Interviewer: This site on the tRNA-binding domain of Haemophilus ducreyi methionine--tRNA ligase mixes greasy leucines and methionines with positively charged lysines and an arginine. How does a nanobody satisfy both kinds of chemistry?

The target sequence is: DFAKLDLRVAKVIQCEAVPESNKLLKFQLDLGDHQRQVLSGIKAAYSKPEELNGRFVIMVANLAPRKMKFGLSEGMILSAGTGGADLFLLSGDCGIRPGMQVK

The starting nanobody is: EVQLVESGGGVVQPGGSLRLSCAASGFTFFLVDHYWYRQAAGIERELIAYISAGGTIKYVDSVKGRFTISRDNSENTMYLQMNSLRAEDTGLYYCARADYGIVGFVDDDDDFLHWGQGTLVTVSS

This is the structural model for those sequences.
């Protein structure tokens, strides 16, 4: 099952809070050849979401899109931690580019 | 489609044991956090046990030391081993899983959880 995940580097084009949610941030992500919207429950750890603009994240790119209460989510952004404020986005070294496959 | 199916409930005497199972399908099981909740008659559903995708486990005080949550990612199944059962443990037991990207306790907003149908546990003499 793990070998079937399509993990990709994505660049954050824009990140903003979902106003009616205490948990969600909304990401517009660049995957090189297309863009996606992803919702992620990391607001407690990233209270100034605009500071994420231009950063790189790692995402699962081959999940079926999901209609959530607050919008469509087209993937899952990877993080490390136990939840709440103890969450950290995963990224890559200098030189990574949108759409790169993670192996 | 997401499905969670609980099984293993039944009638036991105080001090007895049961093992509940939650079989999952329709999603990538190992990517998400999982939960056990229970509901006694006339009372709100309460979280009793939590296991993260990464294996972090938490219990409420009332079951700590008696219940053990676990997951088997190869079988897409979560378990709850219940030992030393008491009359107050009687209720309908639900498994739940979080939406992708939702991490940790989801205690005030269950819109981010997907639920099973429940399995009944009755502890009586």
């Amino acid at each position: 099952d793990f070998a079937k995940l399509d993990l990709r580097v994505a660049k954050v084009i824009q990140c903003e809070a979902v106003p009616e949610s205490n948990k969600l941030l909304k990401f517009q992500l660049d995957l090189g050849d297309h863009q996606r919207q992803v919702l992620s429950g990391i607001k407690a750890a990233y209270s100034k979401p605009e500071e994420l603009n231009g950063r790189f994240v790692i995402m699962v790119a081959n999940l079926a899109p999901r209609k959530m209460k607050f919008g469509l989510s087209e993937g899952m952004i990877l993080s490390a931690g136990t939840g709440g404020a103890d969450l950290f986005l995963l990224s890559g070294d200098c030189g990574i580019r949108p759409g790169m496959q993670v192996k | 489609e997401v499905q969670l199916v609980e099984s293993g409930g039944g009638v036991v005497q105080p001090g007895g044991s049961l093992r509940l199972s939650c079989a999952a399908s329709g999603f990538t099981f190992f990517l998400v956090d999982h939960y056990w909740y229970r509901q006694a008659a006339g009372i709100e559903r309460e979280l009793i046990a939590y296991i993260s995708a990464g294996g972090t486990i938490k219990y409420v005080d009332s079951v700590k030391g008696r219940f053990t949550i676990s997951r088997d990612n190869s079988e897409n199944t979560m378990y709850l081993q219940m030992n030393s059962l008491r009359a107050e443990d009687t209720g309908l037991y639900y498994c739940a899983r979080a939406d992708y990207g939702i991490v940790g306790f989801v205690d005030d907003d269950d819109d981010f959880l997907h639920w099973g149908q429940g399995t009944l546990v009755t502890v009586s003499s």

Designer: We can compare mutants with the parent sequence, meaning the best design so far. Every structure and effect on binding is a judgement from computer modelling, with nothing measured. Numbering runs sequentially along each chain, without an antibody scheme.

Interviewer: How does T to I at position 28 affect recognition of the target?

Designer: Predicted recognition improves. In the binder's CDR1 loop, threonine only grazes target L63, whereas isoleucine rests against it, probably a better hydrophobic match. I28 joins the parent sequence.

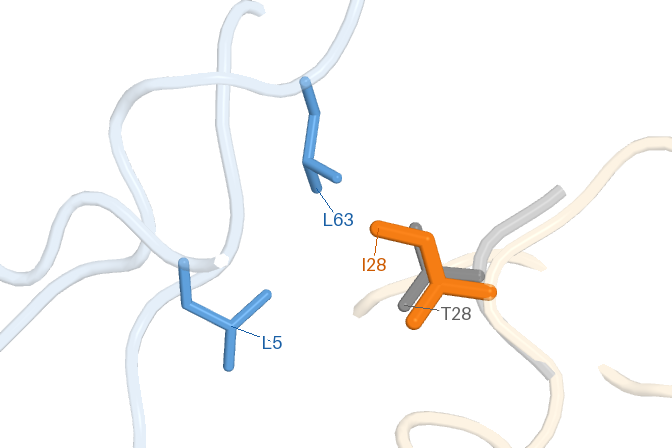
T to I at position 28, with the old side chain gray, the new one orange, and target L5 and L63 blue. Dashes in these pictures mark polar contacts in a single prediction; the text goes by what most predictions agree on, which may be fewer bonds.

Interviewer: Would binding be better or worse after V to S at position 103?

Designer: Neither, it is predicted to be similar. This CDR3 valine lies against target L87, which serine merely brushes. New contacts from binder I102 and D109 may compensate. V103 stays.

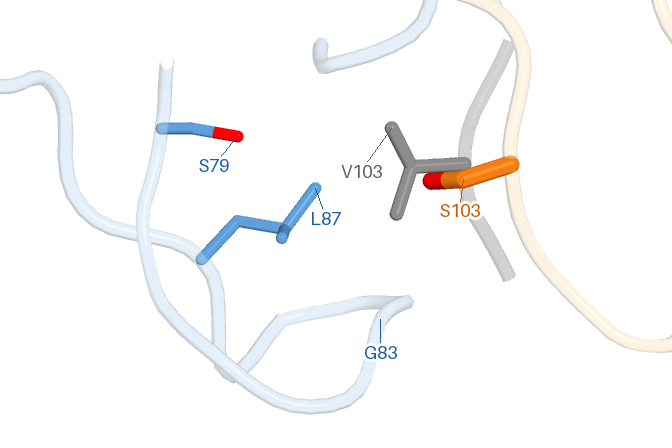
V to S at position 103, with target S79, G83 and L87.

Interviewer: Claim: V to D at position 106 makes a better binder. Agree or disagree?

Designer: Agree, though the predicted gain is slight. This CDR3 valine touches target K23, while aspartate holds no steady contact in this mutant. A negative charge may simply suit the positive surroundings. D106 is carried forward.

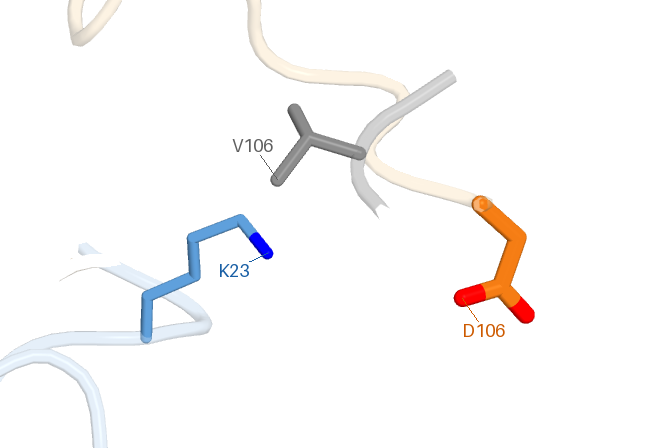
V to D at position 106, with target K23.

Interviewer: Explain what H to M at position 34 does.

Designer: It leaves modelled binding about the same. Neither side chain at this CDR1 position keeps hold of the target, and contact changes elsewhere bring no net benefit. H34 stays.

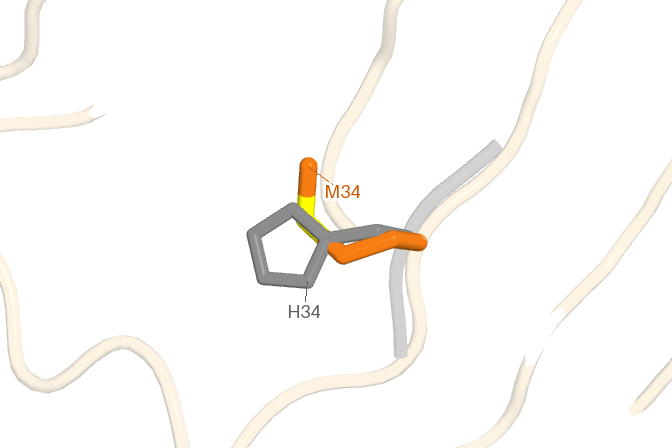
H to M at position 34, with no target residue close enough to draw.

Interviewer: Tell me plainly whether D to Q at position 111 helps or harms.

Designer: Neither, really, by prediction. The CDR3 aspartate forms a salt bridge with target K69, and neutral glutamine offers a hydrogen bond instead, apparently an adequate substitute. The parent sequence keeps D111.

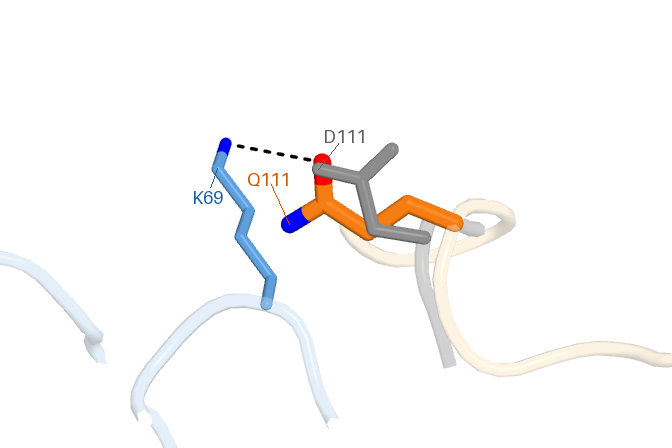
D to Q at position 111, with target K69.

Interviewer: What happens to recognition with F to I at position 30?

Designer: Computed recognition looks essentially the same. The CDR1 phenylalanine leans on target F2 and L5, and isoleucine loses both. Gains elsewhere, including a salt bridge from binder D108 to target K23, may offset that. F30 stays.

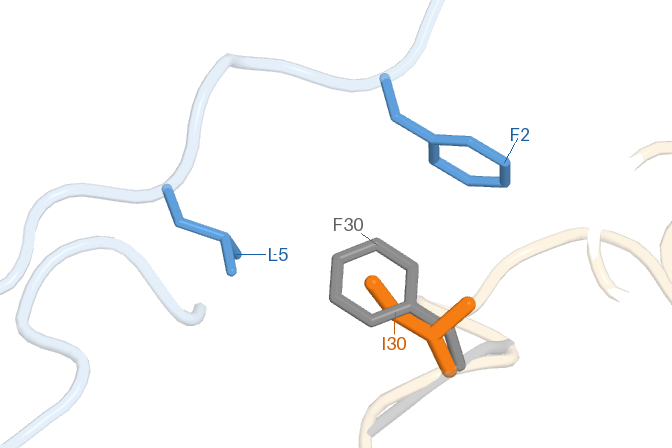
F to I at position 30, with target F2 and L5.

Interviewer: Is binding better or worse after D to Y at position 107?

Designer: Worse, the prediction says. This CDR3 aspartate has no lasting partner, while tyrosine settles against target K23. The added contact doesn't explain the decline, and the replacement is dropped.

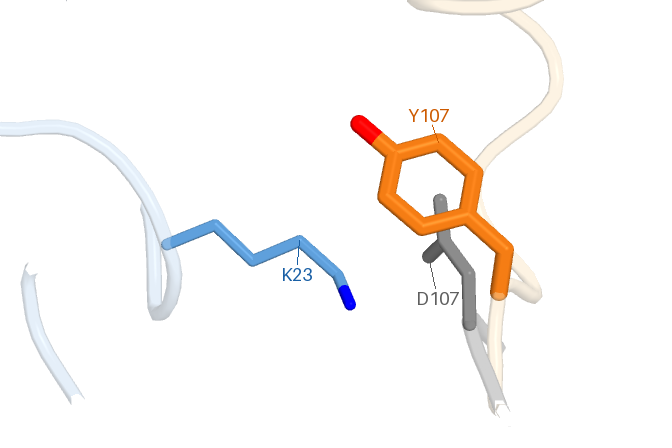
D to Y at position 107, with target K23.

Interviewer: Claim: F to V at position 112 improves on the parent sequence. Agree?

Designer: Disagree; it is predicted to bind worse. The CDR3 ring covers a hydrophobic patch of target L24, M68 and F70, which valine seems too short to reach. The binder also shifts, and its Y100 loses a backbone hydrogen bond to target R66. F112 stays.

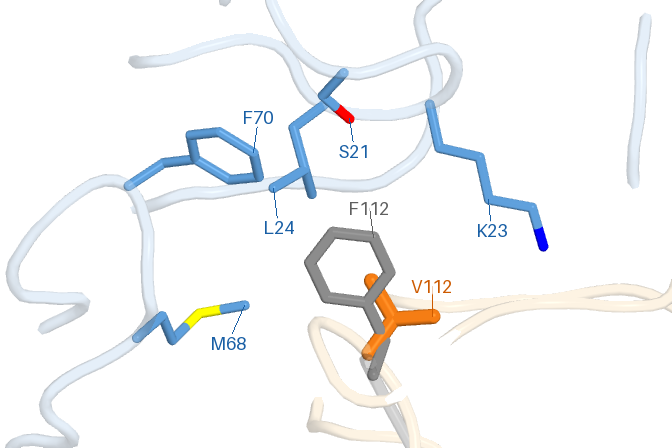
F to V at position 112, with target S21, K23, L24, M68 and F70.

Interviewer: What does D to M at position 99 do?

Designer: It impairs predicted binding. This CDR3 aspartate touches target M68 and forms a salt bridge with target R66, and methionine keeps only the M68 contact. Binder Y100 also loses its hold on that arginine, which now lies near the binder's positive R97. The negative charge probably matters, and the mutant is set aside.

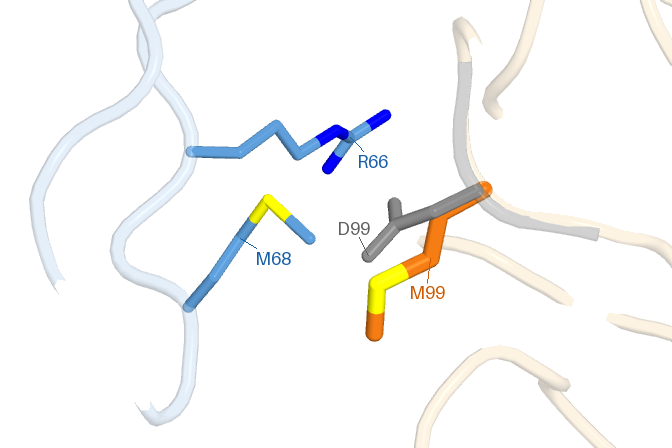
D to M at position 99, with target R66 and M68.

Interviewer: Does Y to S at position 100 help or harm?

Designer: It harms predicted binding severely. This CDR3 tyrosine nestles among target L63, R66 and M76, with a backbone hydrogen bond to R66. With serine, the binder cannot be placed reliably at all, which suggests the large ring anchors the interface. Y100 stays.

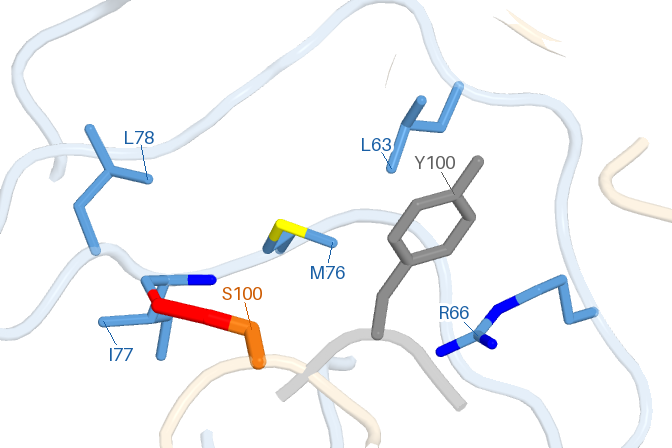
Y to S at position 100, with target L63, R66, M76, I77 and L78.

Interviewer: How does recognition respond to D to G at position 107?

Designer: It looks essentially unchanged in the model. Neither residue engages the target steadily, so this charge seems dispensable, and losing it is unlikely to explain the tyrosine result alone. D107 stays.

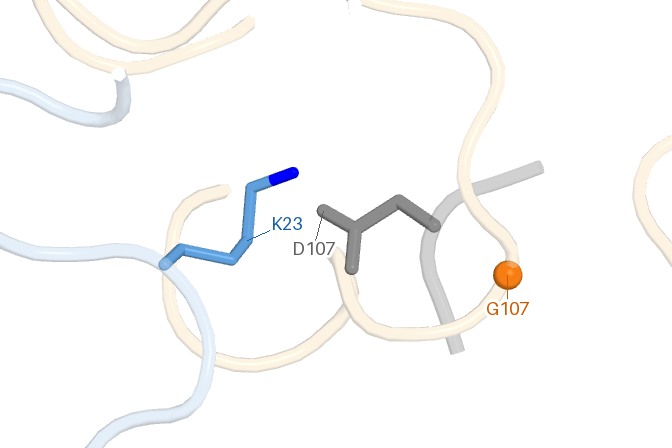
D to G at position 107, with target K23.

Interviewer: Better or worse with D to W at position 107?

Designer: Neither, binding is expected to be similar. Like aspartate, tryptophan finds no stable target contact. Bulk alone therefore doesn't seem to explain tyrosine's penalty either. The parent sequence is unchanged.

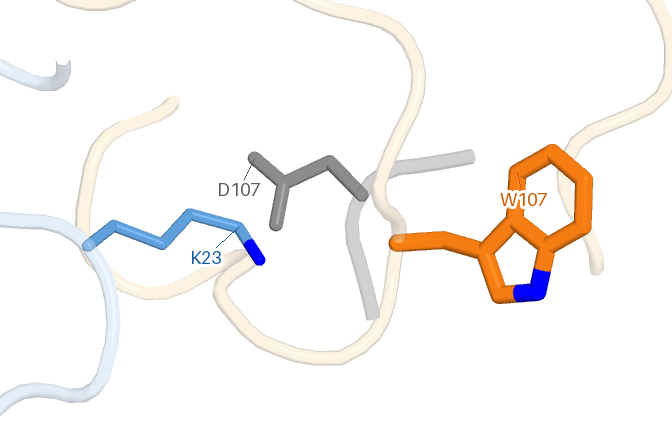
D to W at position 107, with target K23.

Interviewer: Claim: F to V at position 30 gives a better binder. Agree or disagree?

Designer: Disagree; modelled binding is worse. Valine keeps phenylalanine's contact with target F2 but loses L5. Since isoleucine loses both without penalty, these contacts alone don't account for the result. F30 remains.

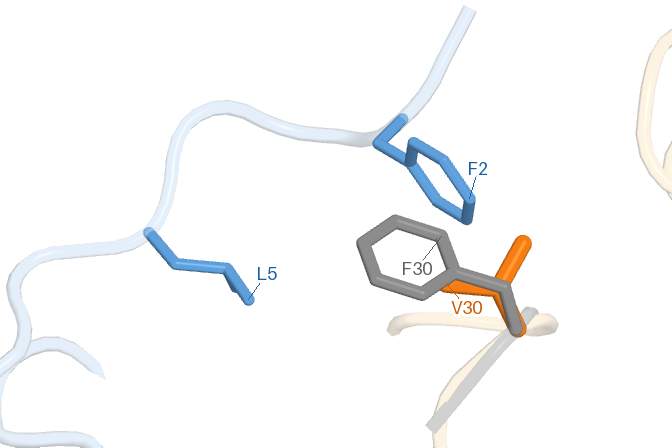
F to V at position 30, with target F2 and L5.

Interviewer: Explain the effect of D to W at position 111.

Designer: Predicted binding is about unchanged. Tryptophan gives up the salt bridge and spreads over target L24, M68, K69 and F70, but binder F112 loses its contacts with L24, M68 and F70. One ring apparently just displaces another on the same patch. D111 stays.

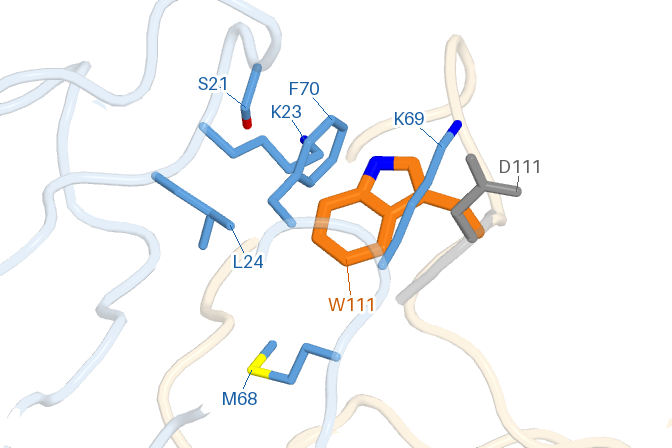
D to W at position 111, with target S21, K23, L24, M68, K69 and F70.

Interviewer: Plainly, does G to N at position 101 help or harm?

Designer: Neither, as computed. Asparagine preserves this CDR3 glycine's backbone-to-backbone hydrogen bond with target G41. It also touches target S40 and M76 and hydrogen bonds to the backbone of I77. The cost of taking an amide out of water may cancel those gains. G101 stays.

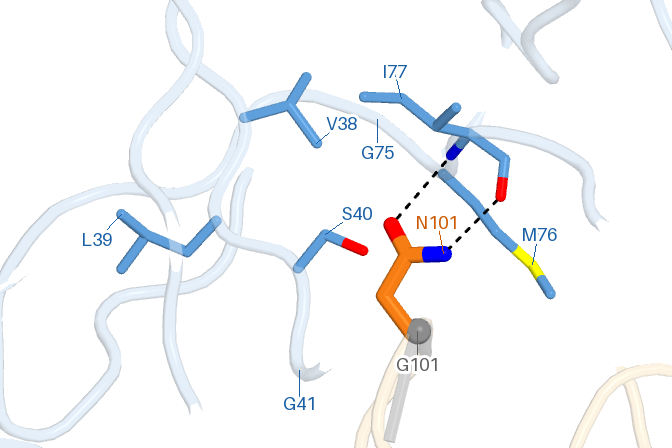
G to N at position 101, with target residues including S40, G41, M76 and I77.

Interviewer: What does D to E at position 111 mean for recognition?

Designer: Predicted recognition is much the same. The longer acid keeps the salt bridge to target K69, though it no longer packs against that lysine. The replacement isn't adopted.

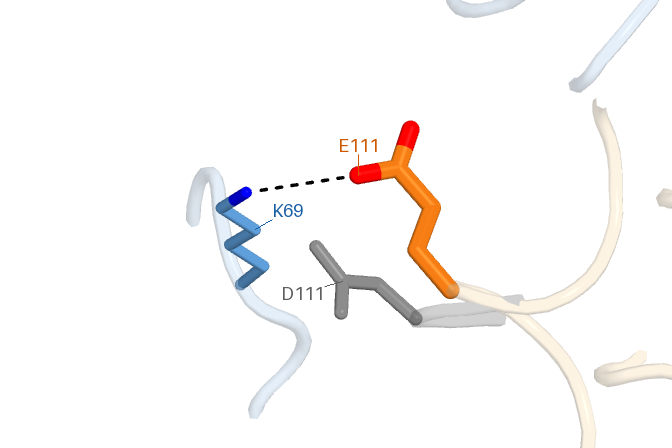
D to E at position 111, with target K69.

Interviewer: Would binding be better or worse after D to E at position 99?

Designer: Better, by prediction. Glutamate retains the salt bridge with target R66 and the contact with M68, and it also lies against R66. Its extra methylene plausibly improves the fit while preserving the charge that methionine lacks. E99 enters the parent sequence.

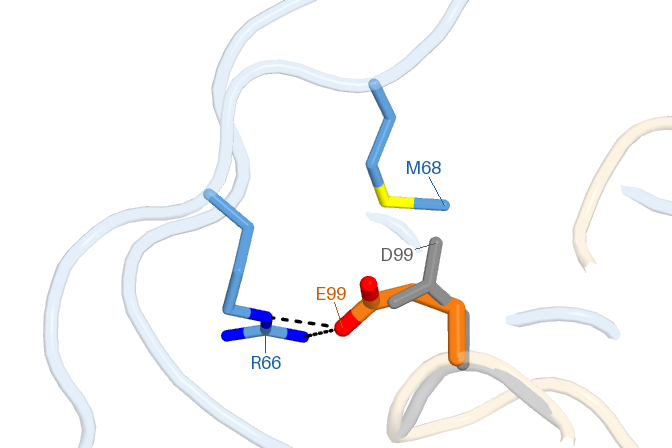
D to E at position 99, with target R66 and M68.

Interviewer: Which design ranks highest overall?

Designer: The one combining I28, D106 and E99. It is predicted to bind far better than the start, with moderate confidence in the modelled interface.

Its sequence is: EVQLVESGGGVVQPGGSLRLSCAASGFIFFLVDHYWYRQAAGIERELIAYISAGGTIKYVDSVKGRFTISRDNSENTMYLQMNSLRAEDTGLYYCARAEYGIVGFDDDDDDFLHWGQGTLVTVSS

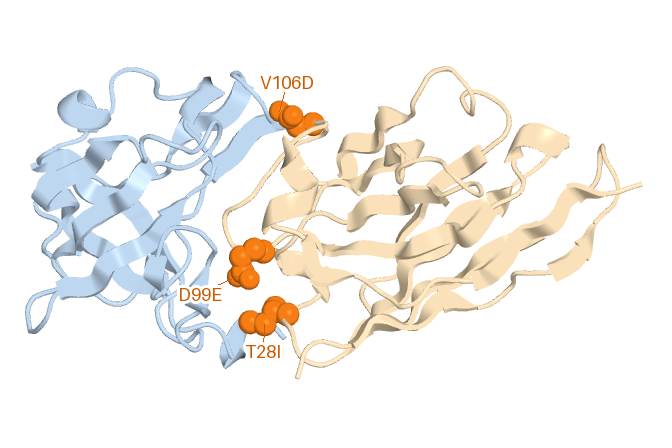
The whole final complex, with the target pale blue, the binder pale orange, and side chains that differ from the start as orange spheres.

Interviewer: So what does this target want from a binder?

Designer: The predictions favor a CDR3 that puts aromatic rings on the greasy patches and acids beside the positive charges. Binder Y100 sits among target L63, R66 and M76, and binder F112 covers target L24, M68 and F70. Position 99 does best with an acid facing target R66, preferably glutamate.

In the final model, binder D106 and D109 pair with target K23, and binder D111 with target K69, although position 111 tolerates neutral residues too. In CDR1, the predictions favor isoleucine over threonine at 28, while binder F30 and L31 rest on target L5.

They argue against small replacements for the rings at 100 and 112, losing the acid at 99, valine at 30 and tyrosine at 107. Extra contacts alone don't ensure better predicted binding, especially where a new side chain takes over a patch that its neighbour already covers.